Client: The target is urease subunit gamma: MKLTPKEDERLTVFMAAELARKRKRRGIELNHPETVAYISDWVCEGAREGKDVATLRSEATQLLSREDVMEGVPEMVDMIQVEPVFPDGTKLVTVHEPIRADTTDQLEAIDDHMRTMEGD

The starting minibinder is: SFIEEYKRRAKKAQDISEVLRAAIEILDKYNLSESEKKELLQAVYDVLVERGEKNVEKAMAFLEYFAQ

A model of the two together, with the target as the first chain:
């Protein structure tokens, strides 16, 4: 059975995001593609778990601060748009200006459905 | 054993990403030796082939890089 183009794209995003999460845990600043993958995968996983569009759009802006990414990346990633699969169907999620905080301590607490990715 | 734990998790997988995530979770949970990592990667390969997955080479390259 062949993967559809969408299934192949989702796998690529998943792989890139897992590598980005590993780099972030090591304290390495994310580049542009790593940042996009990190946020995109987070949104897609949240949708599978039943978070709604409004929650995902809001919480996705609290994942990364400027400290987590390379210089220039926040300005390069002004919008991320994904079509994740929710329990009730495929819906568009648009995250505007996903990197807003200057420092990590400025991020608001969220329900991080990816918490199992912590090493401790 | 970690192989039996992997096989139990992978049996529930609905797509290739879940097969790979099961392996990632094992790699994160245990401090595996190089020999044990090779054993795990062989188990992942067997699961992917058994499922008829088309991206086996890509998935294995990813895991080999991830496990370093």

Consultant: The structures and effects discussed here are computed predictions, not measurements, and real binding may differ.

Client: Binder E18 forms a salt bridge with target R48. What does E18D do?

Consultant: Computed binding stays level. The shorter acid still reaches R48, so either length seems to serve. The starting design remains the current lead.

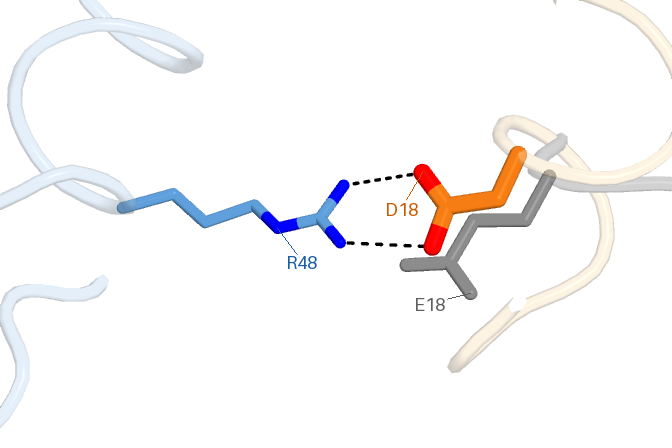
E18D beside target R48, with the old side chain gray, the new one orange and target residues blue. These views use one predicted model apiece and draw its polar contacts as dashes; the text goes by what most predictions agree on, which may be fewer bonds.

Client: And N55S, in a binder loop that rests against target L11?

Consultant: Predicted affinity is about the same, so the swap isn't kept. Serine only grazes target D8 and L11, and binder Q68 loses its backbone hydrogen bond to target K22, suggesting neither original contact is decisive.

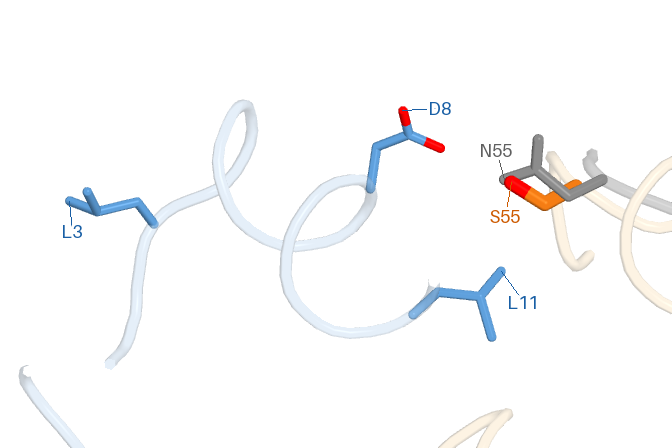
N55S with target L3, D8 and L11.

Client: L20, on binder helix 2, lies against target F14. How does L20G fare?

Consultant: It is predicted to destabilize the complex, and the mutant has no reliable placement. Glycine probably costs both hydrophobic contact and helix stability.

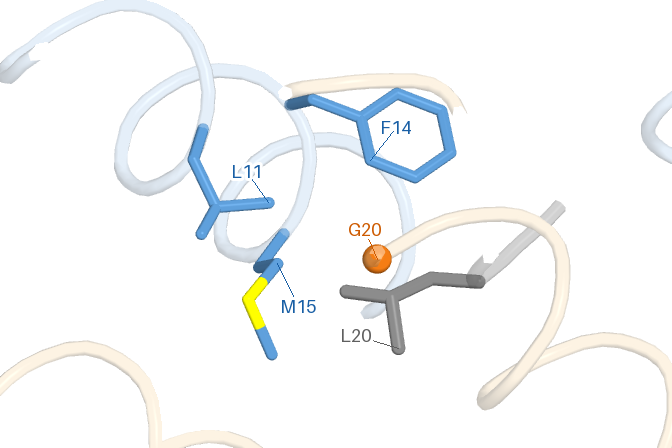
L20G with target L11, F14 and M15.

Client: What about I16A with A59G? Binder I16 contacts target L11, while A59, on helix 4, just brushes target M15.

Consultant: Predicted binding is weaker, with no dependable pose. Less cover for L11 or a looser helix could be responsible, but the swaps can't be separated.

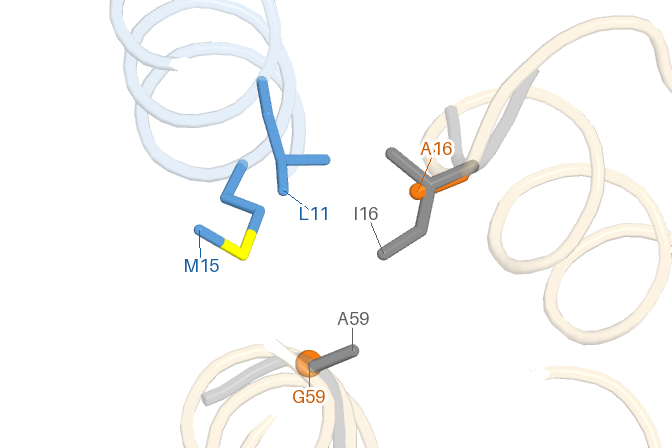
I16A and A59G with target L11 and M15.

Client: Suppose that same contact with target L11 goes to an aromatic ring, with I16F?

Consultant: That is expected to reduce affinity. The binding geometry becomes uncertain; perhaps the ring is too bulky for a spot that suits isoleucine.

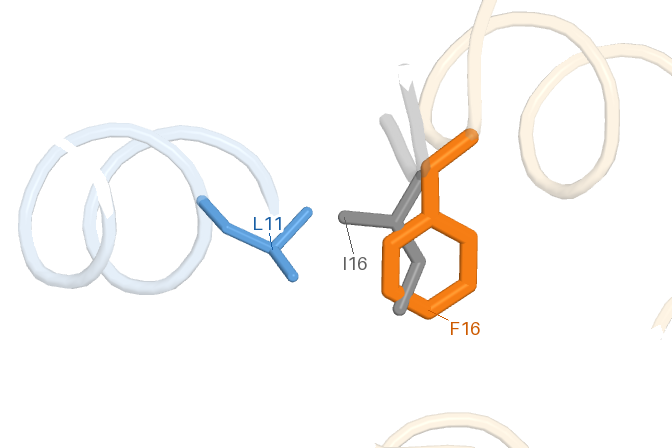
I16F with target L11.

Client: And L20W, replacing the leucine against target F14?

Consultant: Computed binding goes down, and no clear arrangement emerges. With glycine also disfavored, this position seems to need a particular size and shape.

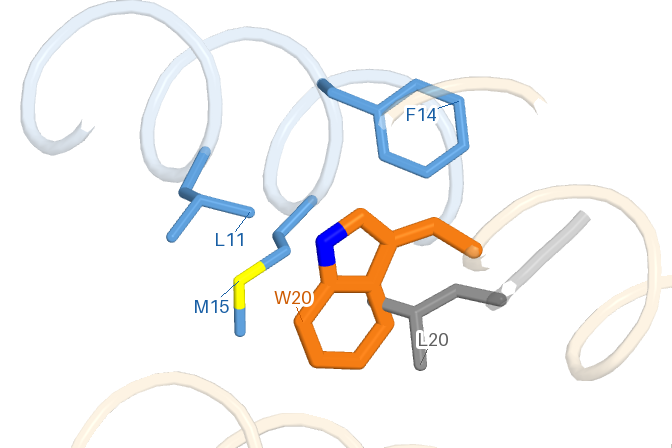
L20W with target L11, F14 and M15.

Client: Another mutant pairs L20F, again at target F14, with F66D. Binder F66 lies against target E18 and K22, with a backbone hydrogen bond to K22.

Consultant: Predicted affinity is lower, and the new contacts can't be trusted. Aspartate would remove a ring and bring negative charge near target E18, though phenylalanine at binder position 20 may also fit poorly.

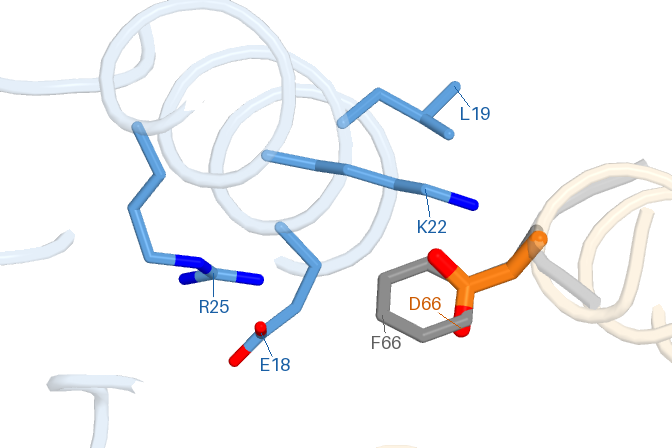
F66D laid onto the earlier design's pose, with target E18, L19, K22 and R25.

Client: What of K54M with K58R? Binder K54 touches target M1, and K58 hydrogen-bonds to target T12 while leaning on M15.

Consultant: Predicted binding hardly moves, so the current lead stands. M54 finds no steady partner, while R58 keeps the T12 bond and trades the M15 contact for a salt bridge to target D8. Gains and losses may cancel.

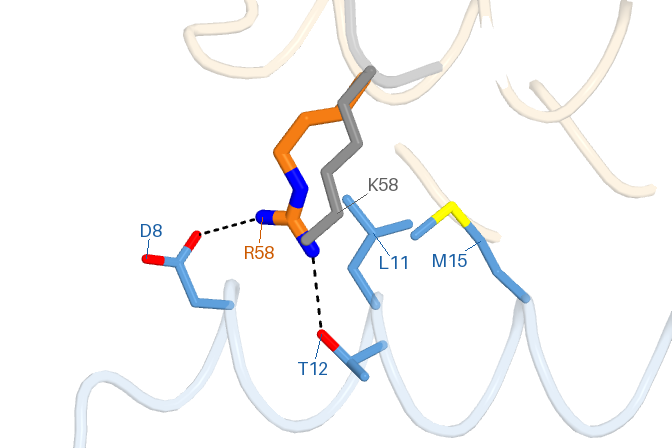
K58R with target D8, L11, T12 and M15.

Client: Binder R21 lies against target F14 and forms salt bridges with target E18 and E45, though it is near the target's own R21. What happens with R21M?

Consultant: The swap is predicted to destabilize the complex, leaving the pose unresolved. Methionine is long enough to offer nonpolar contact but cannot pair with the acids, which probably matter more than the nearby repulsion.

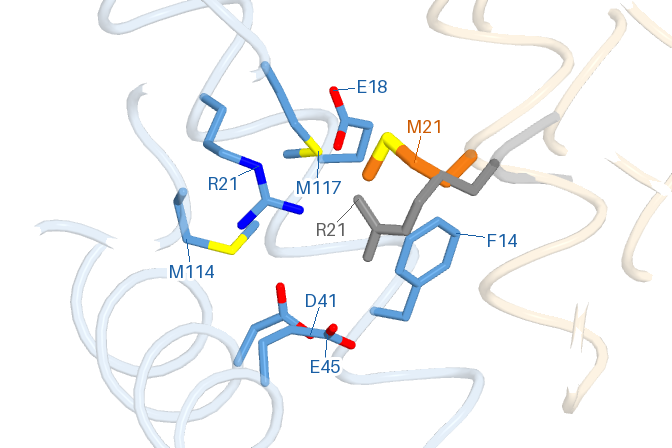
R21M with target F14, E18, R21 and E45 among its neighbors.

Client: How about K58I with Y65R? The lysine meets target T12 and M15, and the tyrosine covers target L19.

Consultant: Expected affinity is essentially unchanged, and neither is kept. I58 retains M15 but loses the T12 bond, R65 still covers L19, and binder Q68 loses its bond to target K22. Nonpolar contact may suffice here, even from arginine's stem.

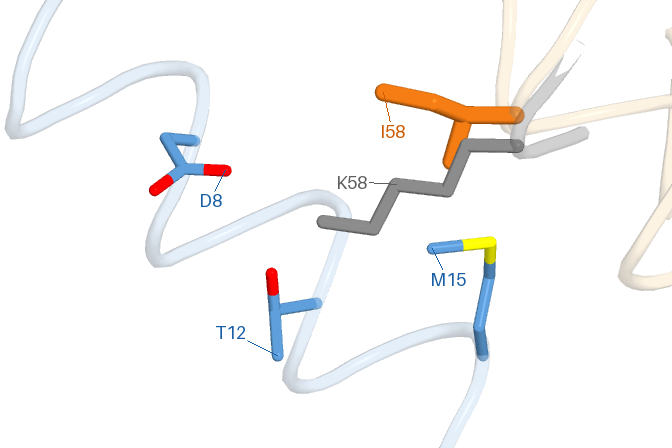
K58I with target D8, T12 and M15.

Client: And I16P, early in binder helix 2, where isoleucine meets target L11?

Consultant: Computed binding drops, without a convincing pose. Proline restricts the backbone and probably cannot cover L11 as isoleucine does, consistent with the other swaps here.

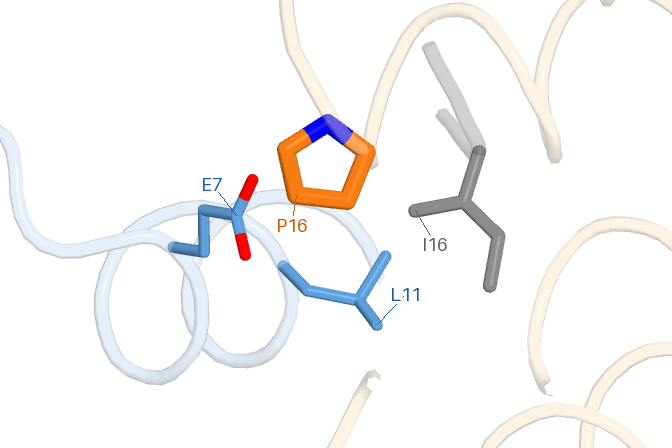
I16P with target E7 and L11.

Client: What about R21Q with K58Q? The arginine engages target F14, E18 and E45, and the lysine target T12 and M15.

Consultant: Together they are expected to reduce affinity, and the binder's placement is doubtful. Losing the salt bridges is a plausible cause, as with R21M, but K58Q may contribute.

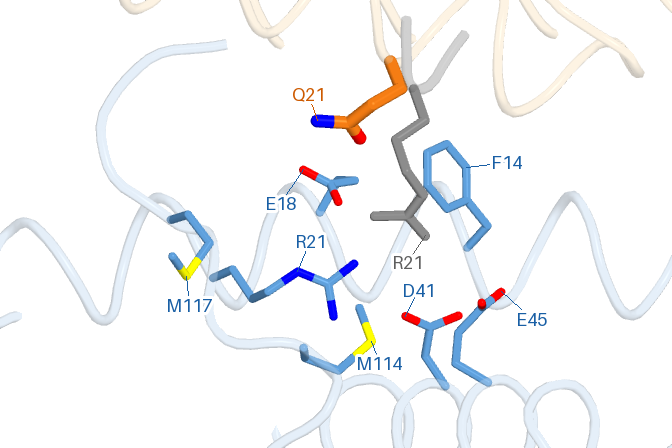
R21Q with nearby target residues including F14, E18, R21 and E45.

Client: Take E25Y with F66Y. Binder E25 has no steady target contact, while F66 sits against target E18 and K22.

Consultant: This pair is predicted to stabilize the complex, and the mutant becomes the current lead. Y66 keeps the ring's contacts and the backbone bond, adds target L19, and hydrogen-bonds to target R25. Y25 only skims target D120. The added hydroxyl at 66 looks the likelier cause, but neither swap appears alone.

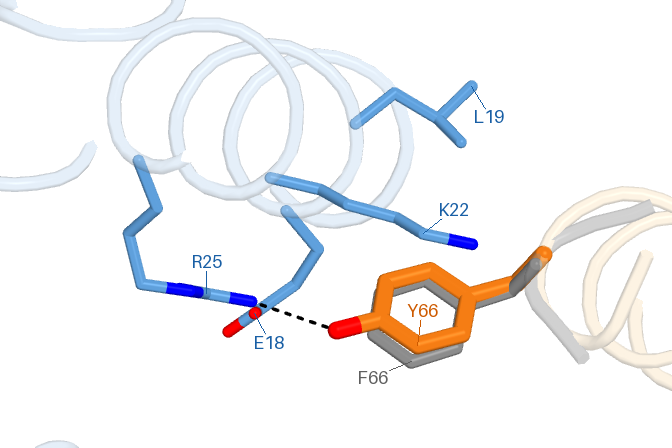
F66Y with target E18, L19, K22 and R25.

Client: On that lead, what do D15T and K54R do? Both are in binder loops, where D15 pairs with target R48 and K54 touches target M1.

Consultant: Computed binding holds steady, so neither carries forward. T15 loses the salt bridge, R54 shifts to target L3, and binder Y25 gains contact with target E118. These loop positions seem tolerant, or the changes offset each other.

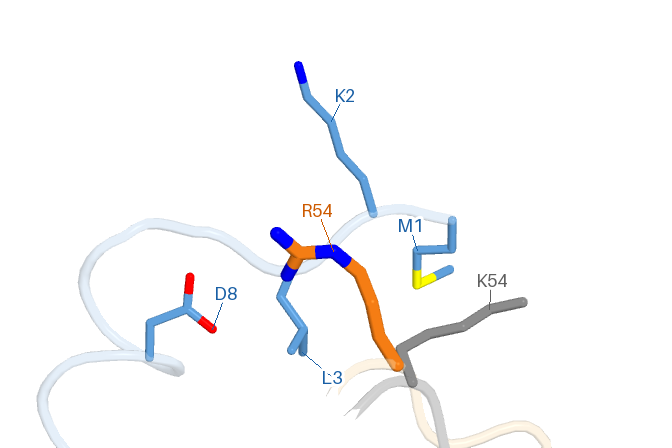
K54R with target M1, K2, L3 and D8.

Client: Binder Y66 now touches target E18, L19, K22 and R25. What about Y66H?

Consultant: Predicted binding is far weaker, with no trustworthy pose. The smaller, more polar ring probably can't supply the nonpolar surface of phenylalanine or tyrosine, or reach R25.

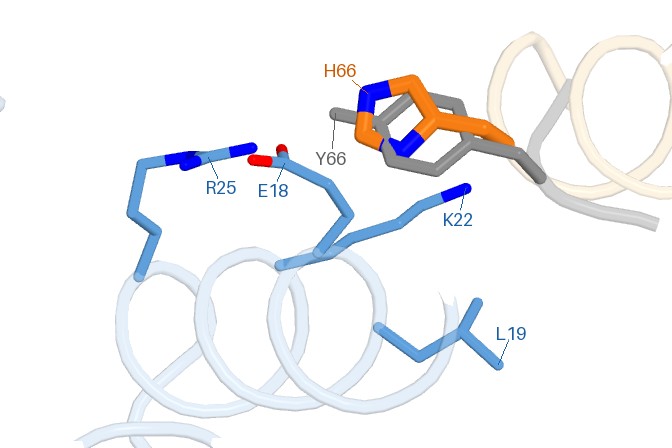
Y66H with target E18, L19, K22 and R25.

Client: And R21F with F62L? In the current lead, R21 bridges target E18 and E45 and touches F14 and M117. Binder F62 covers target M15, E18 and L19.

Consultant: Predicted affinity is lower. F21 contacts target F14, E18, R115 and M117 without salt bridges, and L62 meets target L11 and M15. Binder L20 moves from target F14 to M15, while binder N55 and K58 lose nonpolar contacts. The interface apparently settles into a poorer fit, through either swap or both.

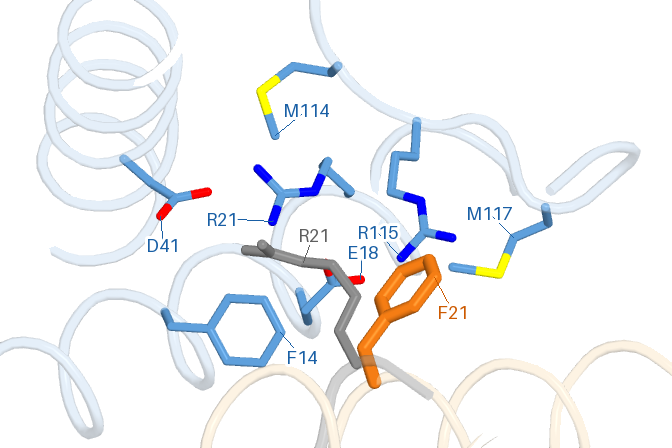
R21F with surrounding target residues including F14, E18, R115 and M117.

Client: What about I16E with K58Y? I16 meets target L11, and in this lead K58 pairs with target D8 besides contacting T12 and M15.

Consultant: Computed binding goes down. E16 hardly reaches L11, Y58 keeps T12 and M15 but loses the salt bridge, and binder F62 loses target E18. A charge facing leucine is a likely culprit, given the earlier tolerance at 58, though that isn't isolated.

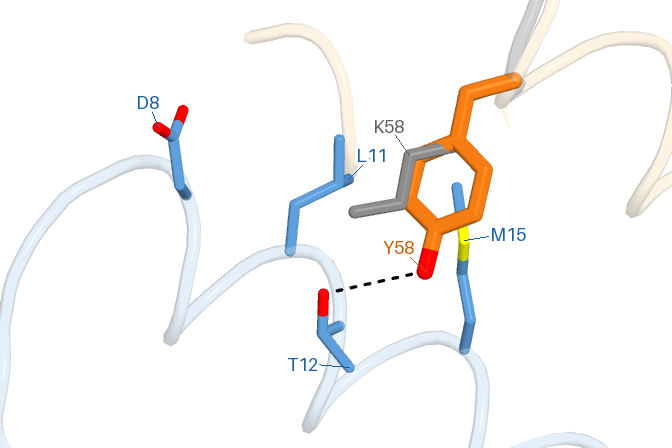
K58Y with target D8, L11, T12 and M15.

Client: How does E18G fare, at the binder acid paired with target R48?

Consultant: It is expected to reduce affinity. Glycine makes no lasting target contact. Since aspartate is tolerated, the charge probably matters, though glycine may also loosen the helix.

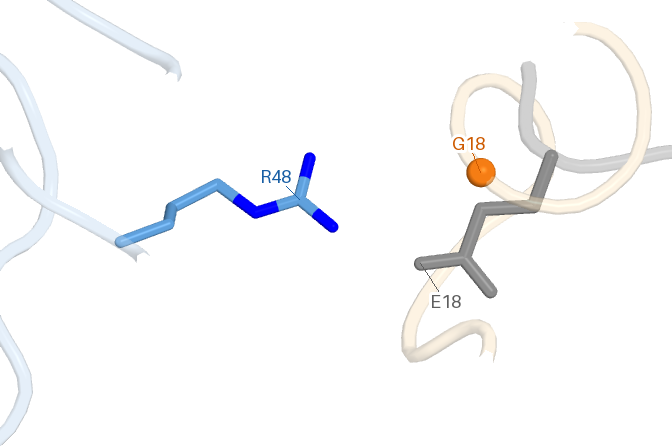
E18G with target R48.

Client: Binder S17, on helix 2, sits against target F14. What does S17M do?

Consultant: Predicted binding is far stronger, making this mutant the current lead. Methionine keeps F14 and extends to target R10, while binder R9 gains a hydrogen bond to the backbone of target D120. The long, flexible side chain probably buries the ring and the arginine's stem better than a small, polar serine can.

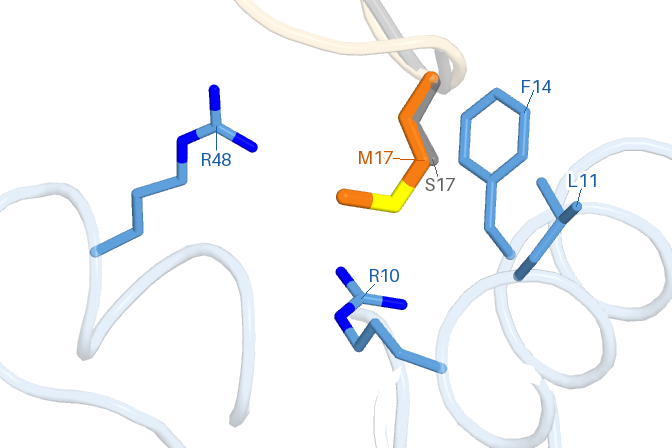
S17M with target R10, L11, F14 and R48.

Client: Which design ranks best overall?

Consultant: The one carrying S17M, E25Y and F66Y, with much higher predicted affinity than the start and a confidently modelled interface: SFIEEYKRRAKKAQDIMEVLRAAIYILDKYNLSESEKKELLQAVYDVLVERGEKNVEKAMAFLEYYAQ

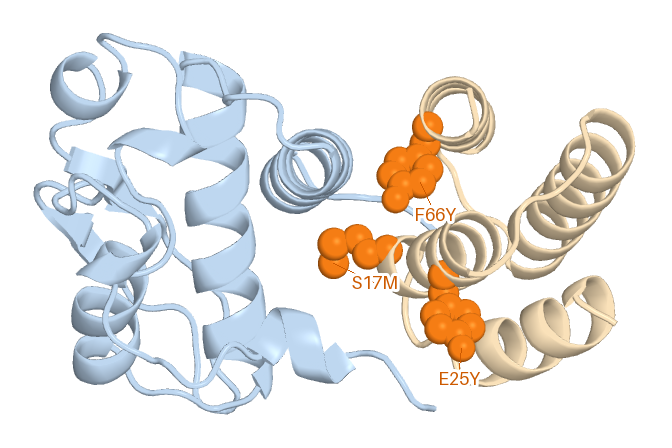
The whole final complex, with the target pale blue, the binder pale orange and the side chains changed by S17M, E25Y and F66Y as orange spheres.

Client: So what does this target want from a binder?

Consultant: The predictions favor a closely fitted nonpolar center bordered by charge pairs. On binder helix 2, that means isoleucine at 16 against target L11, methionine at 17 across target R10 and F14, and leucine at 20 against F14. Beside them, they favor an acid at 18 for target R48 and arginine at 21 for target E18 and E45.

On helix 4, they favor tyrosine at 66, combining ring contact with a hydrogen bond to target R25, though its gain comes together with E25Y. Binder F62 covers target M15, E18 and L19 and looks worth keeping, but is changed only in a pair. Binder positions 15, 54, 55, 58 and 65 appear more forgiving.

The predictions argue against glycine at binder 18 or 20, bulky rings at 16 or 20, proline at 16, an uncharged residue at 21, and especially histidine at 66. Paired swaps also cast doubt on alanine at 16 and acids at 16 or 66.